The surface this antibody covers is an acidic patch on a VOC family protein from Clostridia. It is formed by two strands, the loops that adjoin them, and the start of a helix. The binder is an Fv, examined here as a ranked series of variants. All structures and outcomes are predictions from a structural model, plausible but untested by experiment.

Target sequence: MKMTGLDHITVNVKDLDRSKAFYGDVLGLKEAGSVQMGDHTLTYYELPQGVRLELIDYEAKEEPKDIKETDTGTYRHFCLVAAQLDEVYSTCRNKGVSIRKTPSYVDQLGCRTMLITDPNGVEIEIIQR

Starting Fv: VH: QVQLQESGPGLVKPSETLSLTCTVSGFSVGEWGLHWVRQAPGKGLEWLGVIYQGGRTRYNTPFTSRLTISVDTSKNQFSLKLSSVTAADTAVYYCARSGNFAFDHWGQGTLVTVSS VL: EIVLTQSPDFQSVTPKEKVTITCRASQSVSKKLHWYQQKPDQSPKLLIKHASTLESGIPSRFSGSGSGTDFTLTINSLEAEDAATYYCQQSYSQLRTFGQGTKLEIK

Binder residues carry H: for the heavy chain or L: for the light, and are numbered sequentially along each chain. Target residues have no prefix. At the start, H:Tyr52, H:Ser98, H:Asn100, H:Phe101 and L:Arg96 surround Glu59. CDR-H1 meets Gly38 and Asp39, while CDR-L1 reaches Asp17 and Asp57. Each trial modifies the best design so far, called the baseline, and is compared with it.

Trial 1 is H:Arg58Tyr + H:Gly99Asn. The arginine, in CDR-H2, has no steady partner, and the glycine, in CDR-H3, grazes Gln36, Gly38 and Glu59. The pair is computed to be favorable and becomes the baseline. H:Tyr58 rests against Ala60 and hydrogen-bonds to Glu62. H:Asn99 makes little contact, but neighboring H:Asn100 gains a backbone-to-backbone hydrogen bond with Gly38. The ring's packing, an adjusted CDR-H3 loop, or both may explain the gain.

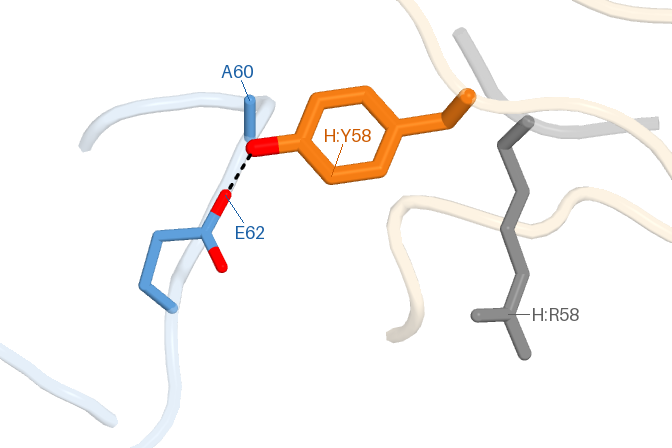
H:Arg58Tyr beside Ala60 and Glu62, with the old side chain gray, the new one orange and target residues blue. These views use one predicted model apiece and draw its polar contacts as dashes; only those that persist from model to model count as bonds in the text.

Trial 2 combines H:Tyr58Lys + L:Gln94Asn. The tyrosine contacts Ala60 and Glu62, while the glutamine, in CDR-L3, lies against Ala60 and Lys61 and hydrogen-bonds to the Lys61 backbone. The result is computed to be about neutral, so the baseline stands. H:Lys58 forms a salt bridge with Glu62 but gives up Ala60, and L:Asn94 keeps only the Lys61 contacts. The mutations may each matter little, or their effects may cancel.

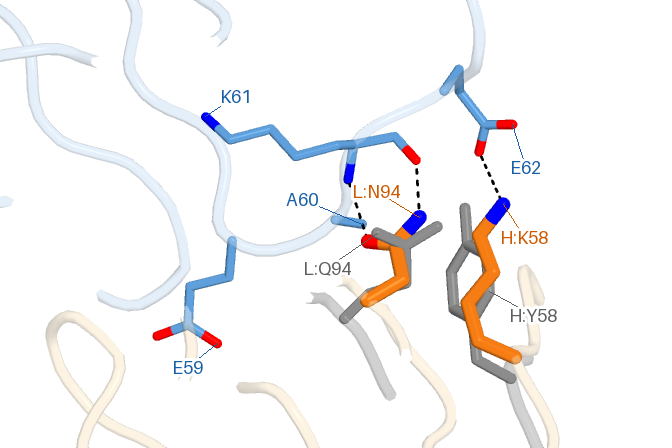
H:Tyr58Lys + L:Gln94Asn with Glu59, Ala60, Lys61 and Glu62.

In trial 3, H:Phe101Glu + L:Tyr92His replaces two aromatic residues. The CDR-H3 phenylalanine lies across target residues Asp57, Tyr58 and Glu59, and the CDR-L3 tyrosine brushes Asp15. This variant is computed to be strongly unfavorable, and it cannot be placed reliably on the target. A carboxylate near Asp57 and Glu59 would probably be repelled, though the histidine's share is unknown.

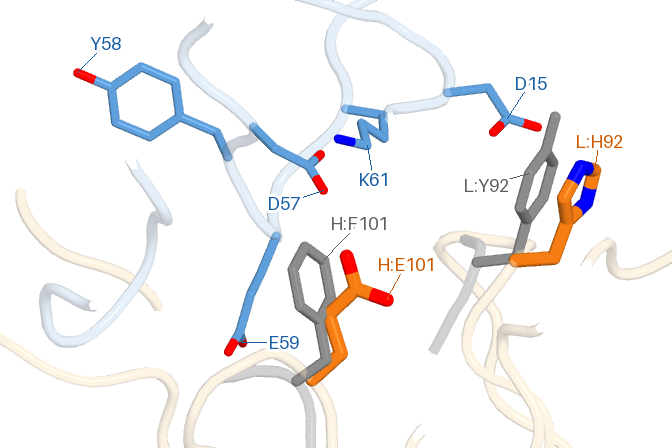
H:Phe101Glu + L:Tyr92His with target residues Asp15, Asp57, Tyr58, Glu59 and Lys61.

Trial 4 takes L:Gln94Asn alone, shortening the side chain that meets Ala60 and Lys61. The mutation is computed to be favorable and is carried forward. The asparagine retains the Ala60 packing and the bond to the Lys61 backbone, while L:Arg96 trades its Glu59 salt bridge for a hydrogen bond to that residue's backbone. A shorter amide may make the same bond with less flexibility to lose. By inference, H:Tyr58Lys offsets this benefit in trial 2.

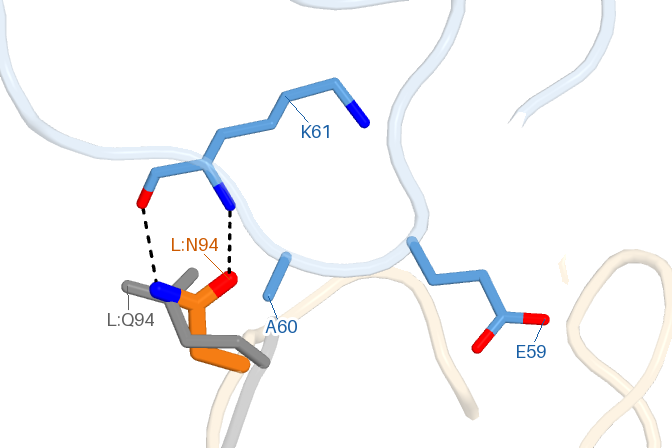
L:Gln94Asn beside Glu59, Ala60 and Lys61.

Trial 5 is H:Gly33Thr + H:Tyr58Asn. The CDR-H1 glycine lightly touches Asp39 and Glu59, and the tyrosine lies against Ala60 and Glu62, hydrogen-bonding to the latter. The change is computed to be strongly unfavorable, with no dependable model of the complex. Threonine may crowd a space that suits glycine, and asparagine may be too short to replace the ring, but the two effects cannot be separated.

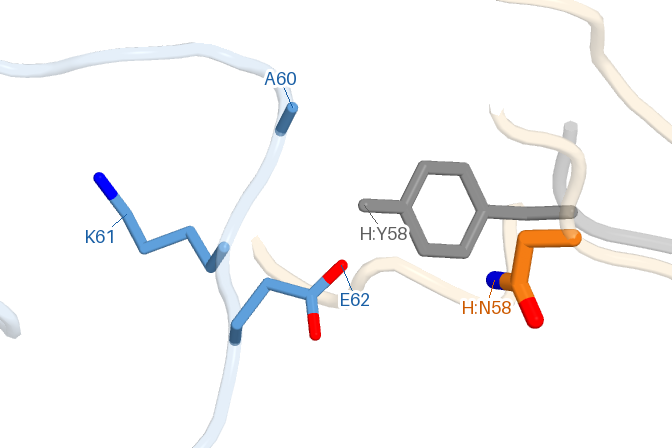
H:Tyr58Asn with Ala60, Lys61 and Glu62.

Trial 6, H:Glu31Arg, reverses a charge in CDR-H1, where the baseline glutamate only skims Met37 and Asp39. Its effect is computed to be roughly neutral, and it is not kept. The arginine's backbone hydrogen-bonds to that of Asp39, and H:Arg56 gains packing and a salt bridge with Glu62. A backbone bond needs no particular side chain, and the new charge finds no partner, which may explain the indifference.

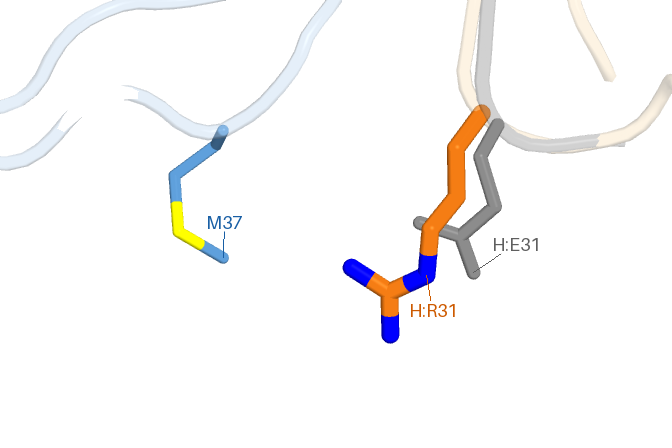
H:Glu31Arg near Met37.

Trial 7 pairs H:Asn99Asp + L:Asn94Ser. The heavy-chain asparagine grazes Gly38 and Glu59, and the light-chain one contacts Ala60 and the Lys61 backbone. Together the mutations are computed to be unfavorable. Serine keeps the Lys61 bond but loses Ala60. Aspartate remains marginal, and among several shifts nearby, H:Asn100 loses its backbone bond to Glu59. Reduced packing and added negative charge near Glu59 are both plausible costs.

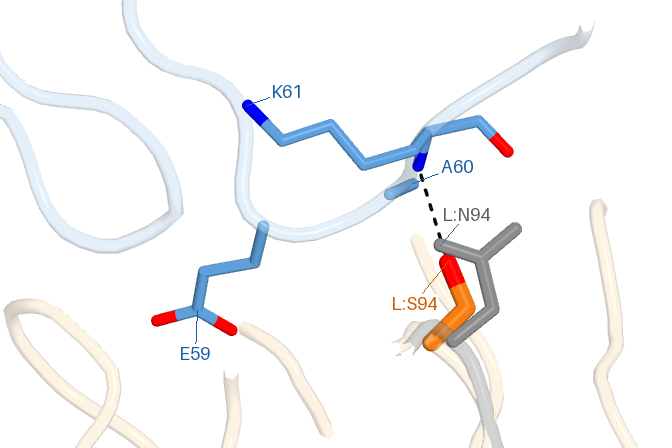
L:Asn94Ser with Glu59, Ala60 and Lys61.

Trial 8, H:Glu31Asp, shortens the acid at the fringe of Met37 and Asp39. It is computed to be essentially neutral, leaving the baseline as it is. Aspartate makes the same faint contacts. Taken with trial 6, this suggests that neither length nor charge matters much here.

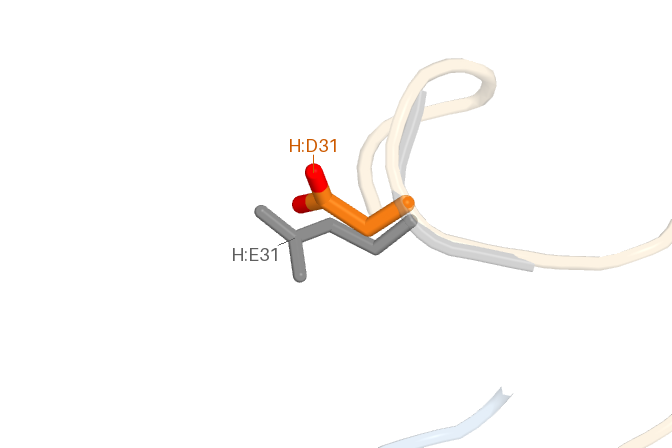
H:Glu31Asp, with no target residue close enough to be drawn.

Trial 9 alters CDR-L3 with L:Tyr92His + L:Arg96Asn. In the current baseline, the tyrosine leans on Asp15 and hydrogen-bonds to it, and the arginine bonds to the Glu59 backbone. The outcome is computed to be strongly unfavorable. Histidine hardly reaches Asp15, and asparagine has no lasting target contact. Both replacements appear too short to reach their acidic partners properly, although either could account for most of the loss.

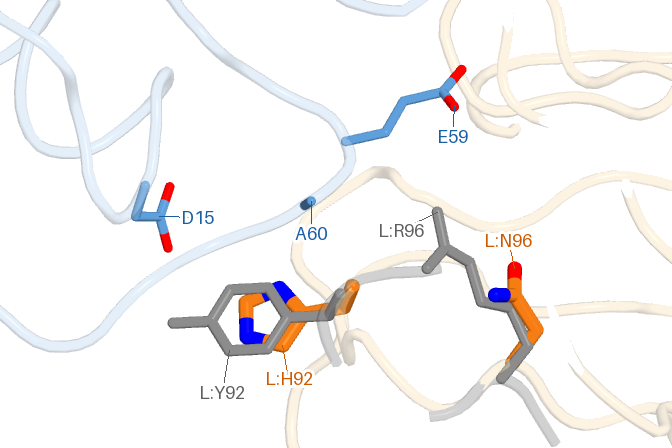
L:Tyr92His + L:Arg96Asn with Asp15, Glu59 and Ala60.

Trial 10 is H:Arg56Tyr + H:Phe101Met. The CDR-H2 arginine now only brushes Asp39 and Ala60, while the phenylalanine spans Asp57 through Glu59. This combination is computed to be strongly unfavorable and yields no trustworthy binding geometry. Methionine is hydrophobic but flexible, so it may substitute poorly for a flat ring. The new tyrosine could also contribute.

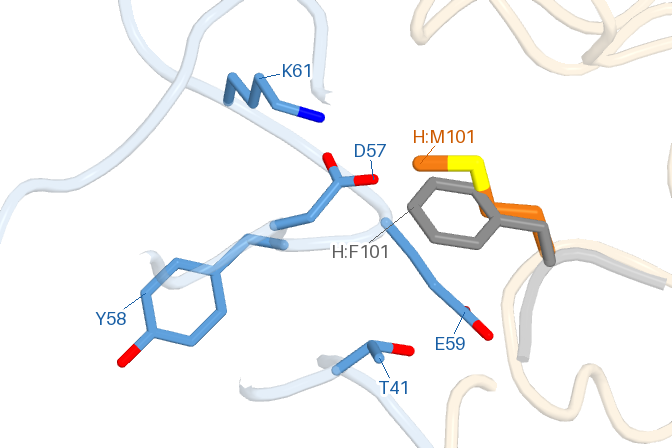
H:Phe101Met, laid onto the earlier design's pose, with target residues Thr41, Asp57, Tyr58, Glu59 and Lys61.

Trial 11 makes the single mutation H:Phe101Thr, at the residue that covers Asp57 through Glu59 and bonds to Glu59 through its backbone. Threonine is computed to be strongly unfavorable. It preserves the Glu59 contacts but leaves the target's Asp57 and Tyr58, and H:Asn100 loses its Gln36 packing and Gly38 bond. Polar contacts gained elsewhere do not compensate. The ring probably both covers the target strand and braces the neighboring part of CDR-H3.

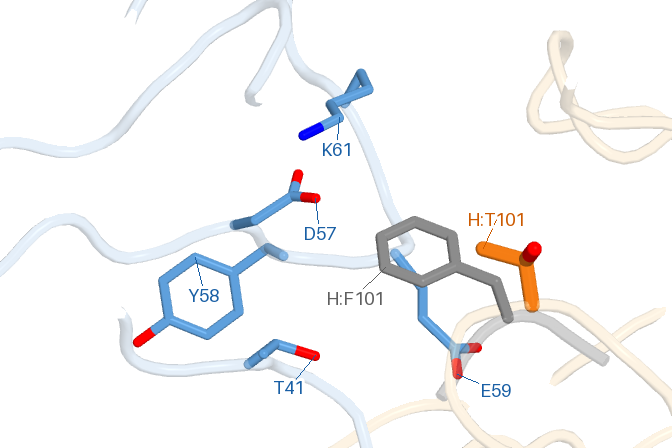
H:Phe101Thr with target residues Thr41, Asp57, Tyr58, Glu59 and Lys61.

Trial 12 changes CDR-H2 with H:Tyr52Trp + H:Arg56Lys. The tyrosine sits against Asp39, Glu59 and Ala60 and hydrogen-bonds to Glu59, while the arginine skims Asp39 and Ala60. The pair is computed to be strongly unfavorable. Tryptophan loses Asp39 and the hydrogen bond. Lysine forms a salt bridge with Glu62, but H:Tyr58 exchanges its Ala60 and Glu62 contacts for a bond to the Lys61 backbone. A bulkier ring lacking the hydroxyl is a plausible cause, though lysine may also displace H:Tyr58.

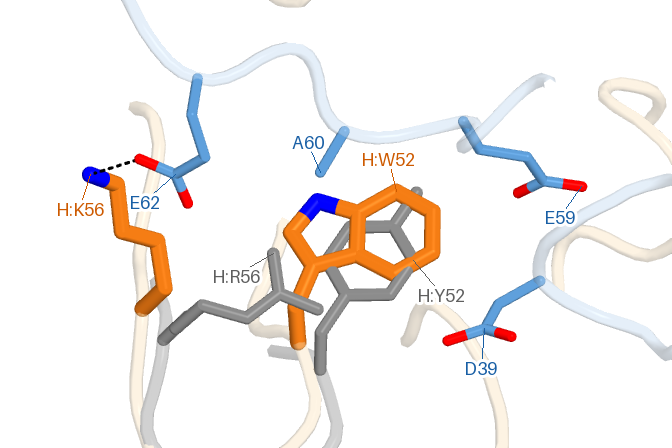
H:Tyr52Trp + H:Arg56Lys with Asp39, Glu59, Ala60 and Glu62.

Trial 13, H:Phe101Lys, puts a positive charge in place of the ring lying over the target's Asp57, Tyr58 and Glu59. It is computed to be strongly unfavorable. Lysine keeps the Glu59 contacts and forms a salt bridge with Asp57, but it loses target Tyr58 and approaches the like charge of Lys61. H:Asn100 again loses Gln36 and Gly38. The resemblance to threonine suggests that this site rewards aromatic shape more than charge pairing.

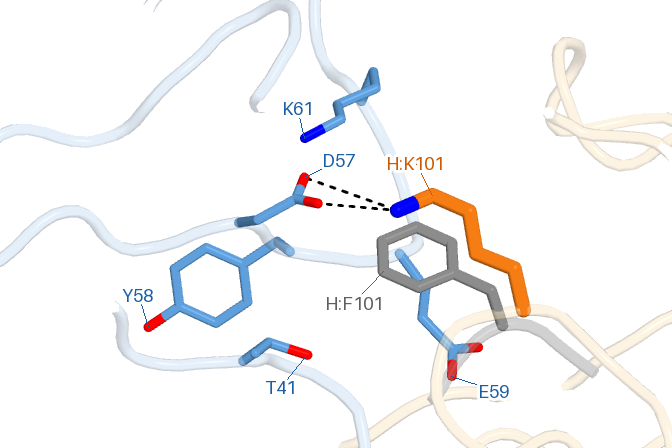
H:Phe101Lys with target residues Thr41, Asp57, Tyr58, Glu59 and Lys61.

In trial 14, H:Gly33Lys + H:Asn99Tyr enlarges two residues that lightly touch Glu59, the first also near Asp39 and the second near Gly38. The variant is computed to be strongly unfavorable, and its placement is too uncertain to assign contacts. Crowding is a reasonable guess that also fits trial 5, but neither trial changes H:Gly33 alone.

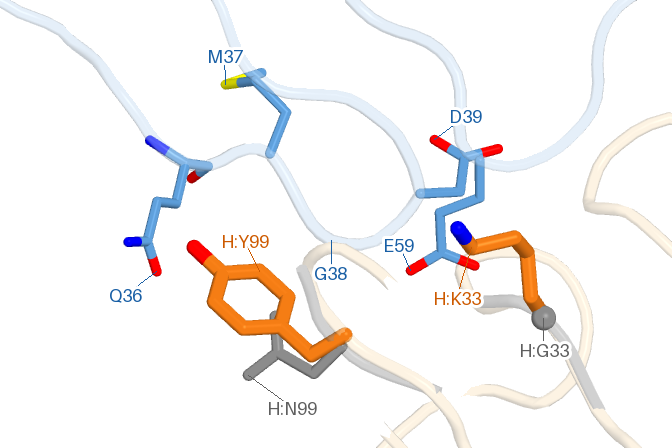
H:Gly33Lys + H:Asn99Tyr, laid onto the earlier design's pose, with Gln36, Met37, Gly38, Asp39 and Glu59.

Trial 15 is L:Ser30Ala, at a CDR-L1 serine that hydrogen-bonds to Asp15 and Asp17. The mutation is computed to be unfavorable. Alanine makes neither bond and only grazes Asp17. Since the side chains differ by just a hydroxyl, that donor most likely accounts for serine's advantage beside these carboxylates.

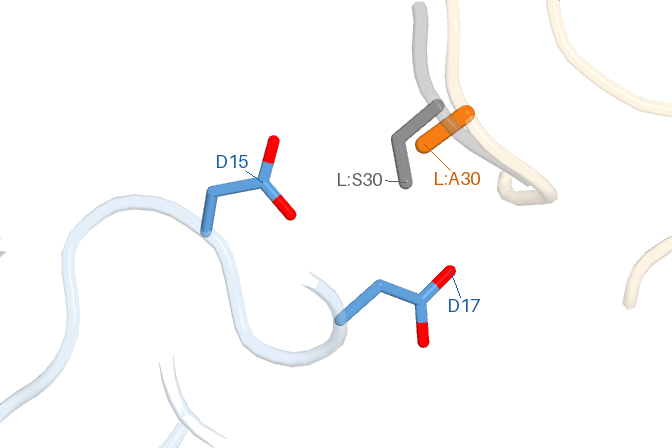
L:Ser30Ala beside Asp15 and Asp17.

Trial 16 combines H:Trp32Phe + L:Lys31Ser. The CDR-H1 tryptophan rests on Gly38, and the CDR-L1 lysine makes only glancing contact with Asp17. The change is computed to be favorable and enters the baseline. Phenylalanine still covers Gly38, serine hydrogen-bonds to Asp17 through both backbone and side chain, and H:Glu31 regains its backbone bond with Asp39. A short, well-placed donor may suit Asp17 better than a mobile charge, while the smaller ring may help CDR-H1 settle. Neither mutation can be credited alone.

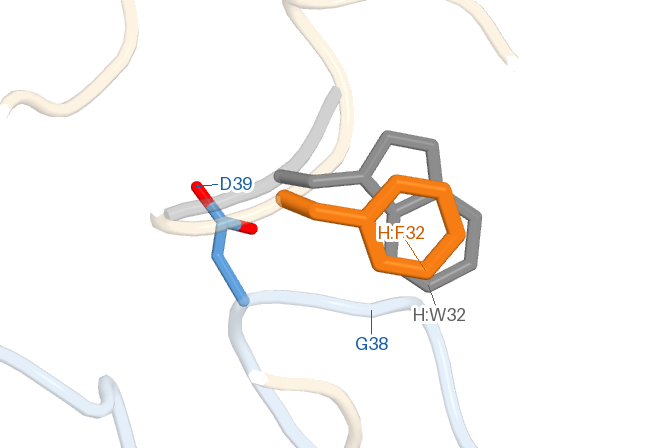
H:Trp32Phe with Gly38 and Asp39.

The best design overall carries H:Trp32Phe + H:Arg58Tyr + H:Gly99Asn + L:Lys31Ser + L:Gln94Asn. Relative to the start it is computed to be strongly favorable, and its interface is predicted with confidence.

Final Fv: VH: QVQLQESGPGLVKPSETLSLTCTVSGFSVGEFGLHWVRQAPGKGLEWLGVIYQGGRTYYNTPFTSRLTISVDTSKNQFSLKLSSVTAADTAVYYCARSNNFAFDHWGQGTLVTVSS VL: EIVLTQSPDFQSVTPKEKVTITCRASQSVSSKLHWYQQKPDQSPKLLIKHASTLESGIPSRFSGSGSGTDFTLTINSLEAEDAATYYCQQSYSNLRTFGQGTKLEIK

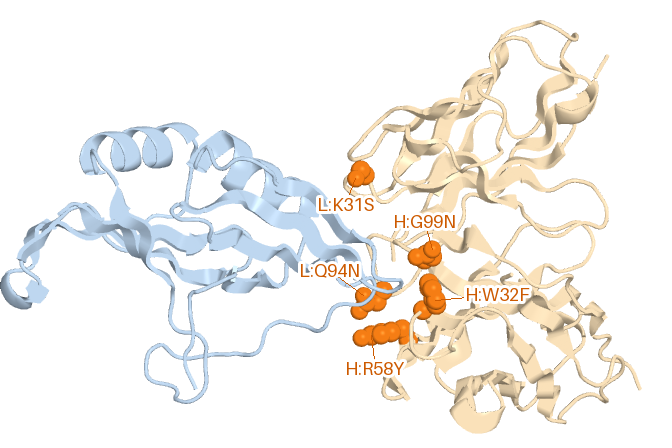
The whole final complex, with the target pale blue, the binder pale orange and side chains that differ from the start as orange spheres.

The predictions favor a binder that meets this acidic surface with aromatic packing and well-placed hydrogen-bond donors. At the center, H:Phe101 lies across Asp57 through Glu59, while H:Tyr52, H:Ser98, the H:Asn100 backbone and the long side chain of L:Arg96 bond to Glu59. Around this core, the preferred design sets H:Phe32 on Gly38, H:Tyr58 against Ala60 and Glu62, and the short amide of L:Asn94 at the Lys61 backbone. L:Lys32 pairs with Asp57, and the hydroxyl-bearing L:Ser30, L:Ser31 and L:Tyr92 serve Asp15 and Asp17. Single mutations support H:Phe101, L:Ser30 and L:Asn94 most directly, and show H:Glu31 to be tolerant. The other preferences rest on paired mutations or modelled contacts.

The same predictions argue against replacing the H:Phe101 ring or removing the L:Ser30 hydroxyl. Less certainly, they discourage enlarging H:Gly33 or H:Tyr52, shortening L:Tyr92 or L:Arg96, and adding an acid beside Glu59. A new salt bridge, inviting as it looks on this surface, is not expected to repay the loss of a well-packed ring.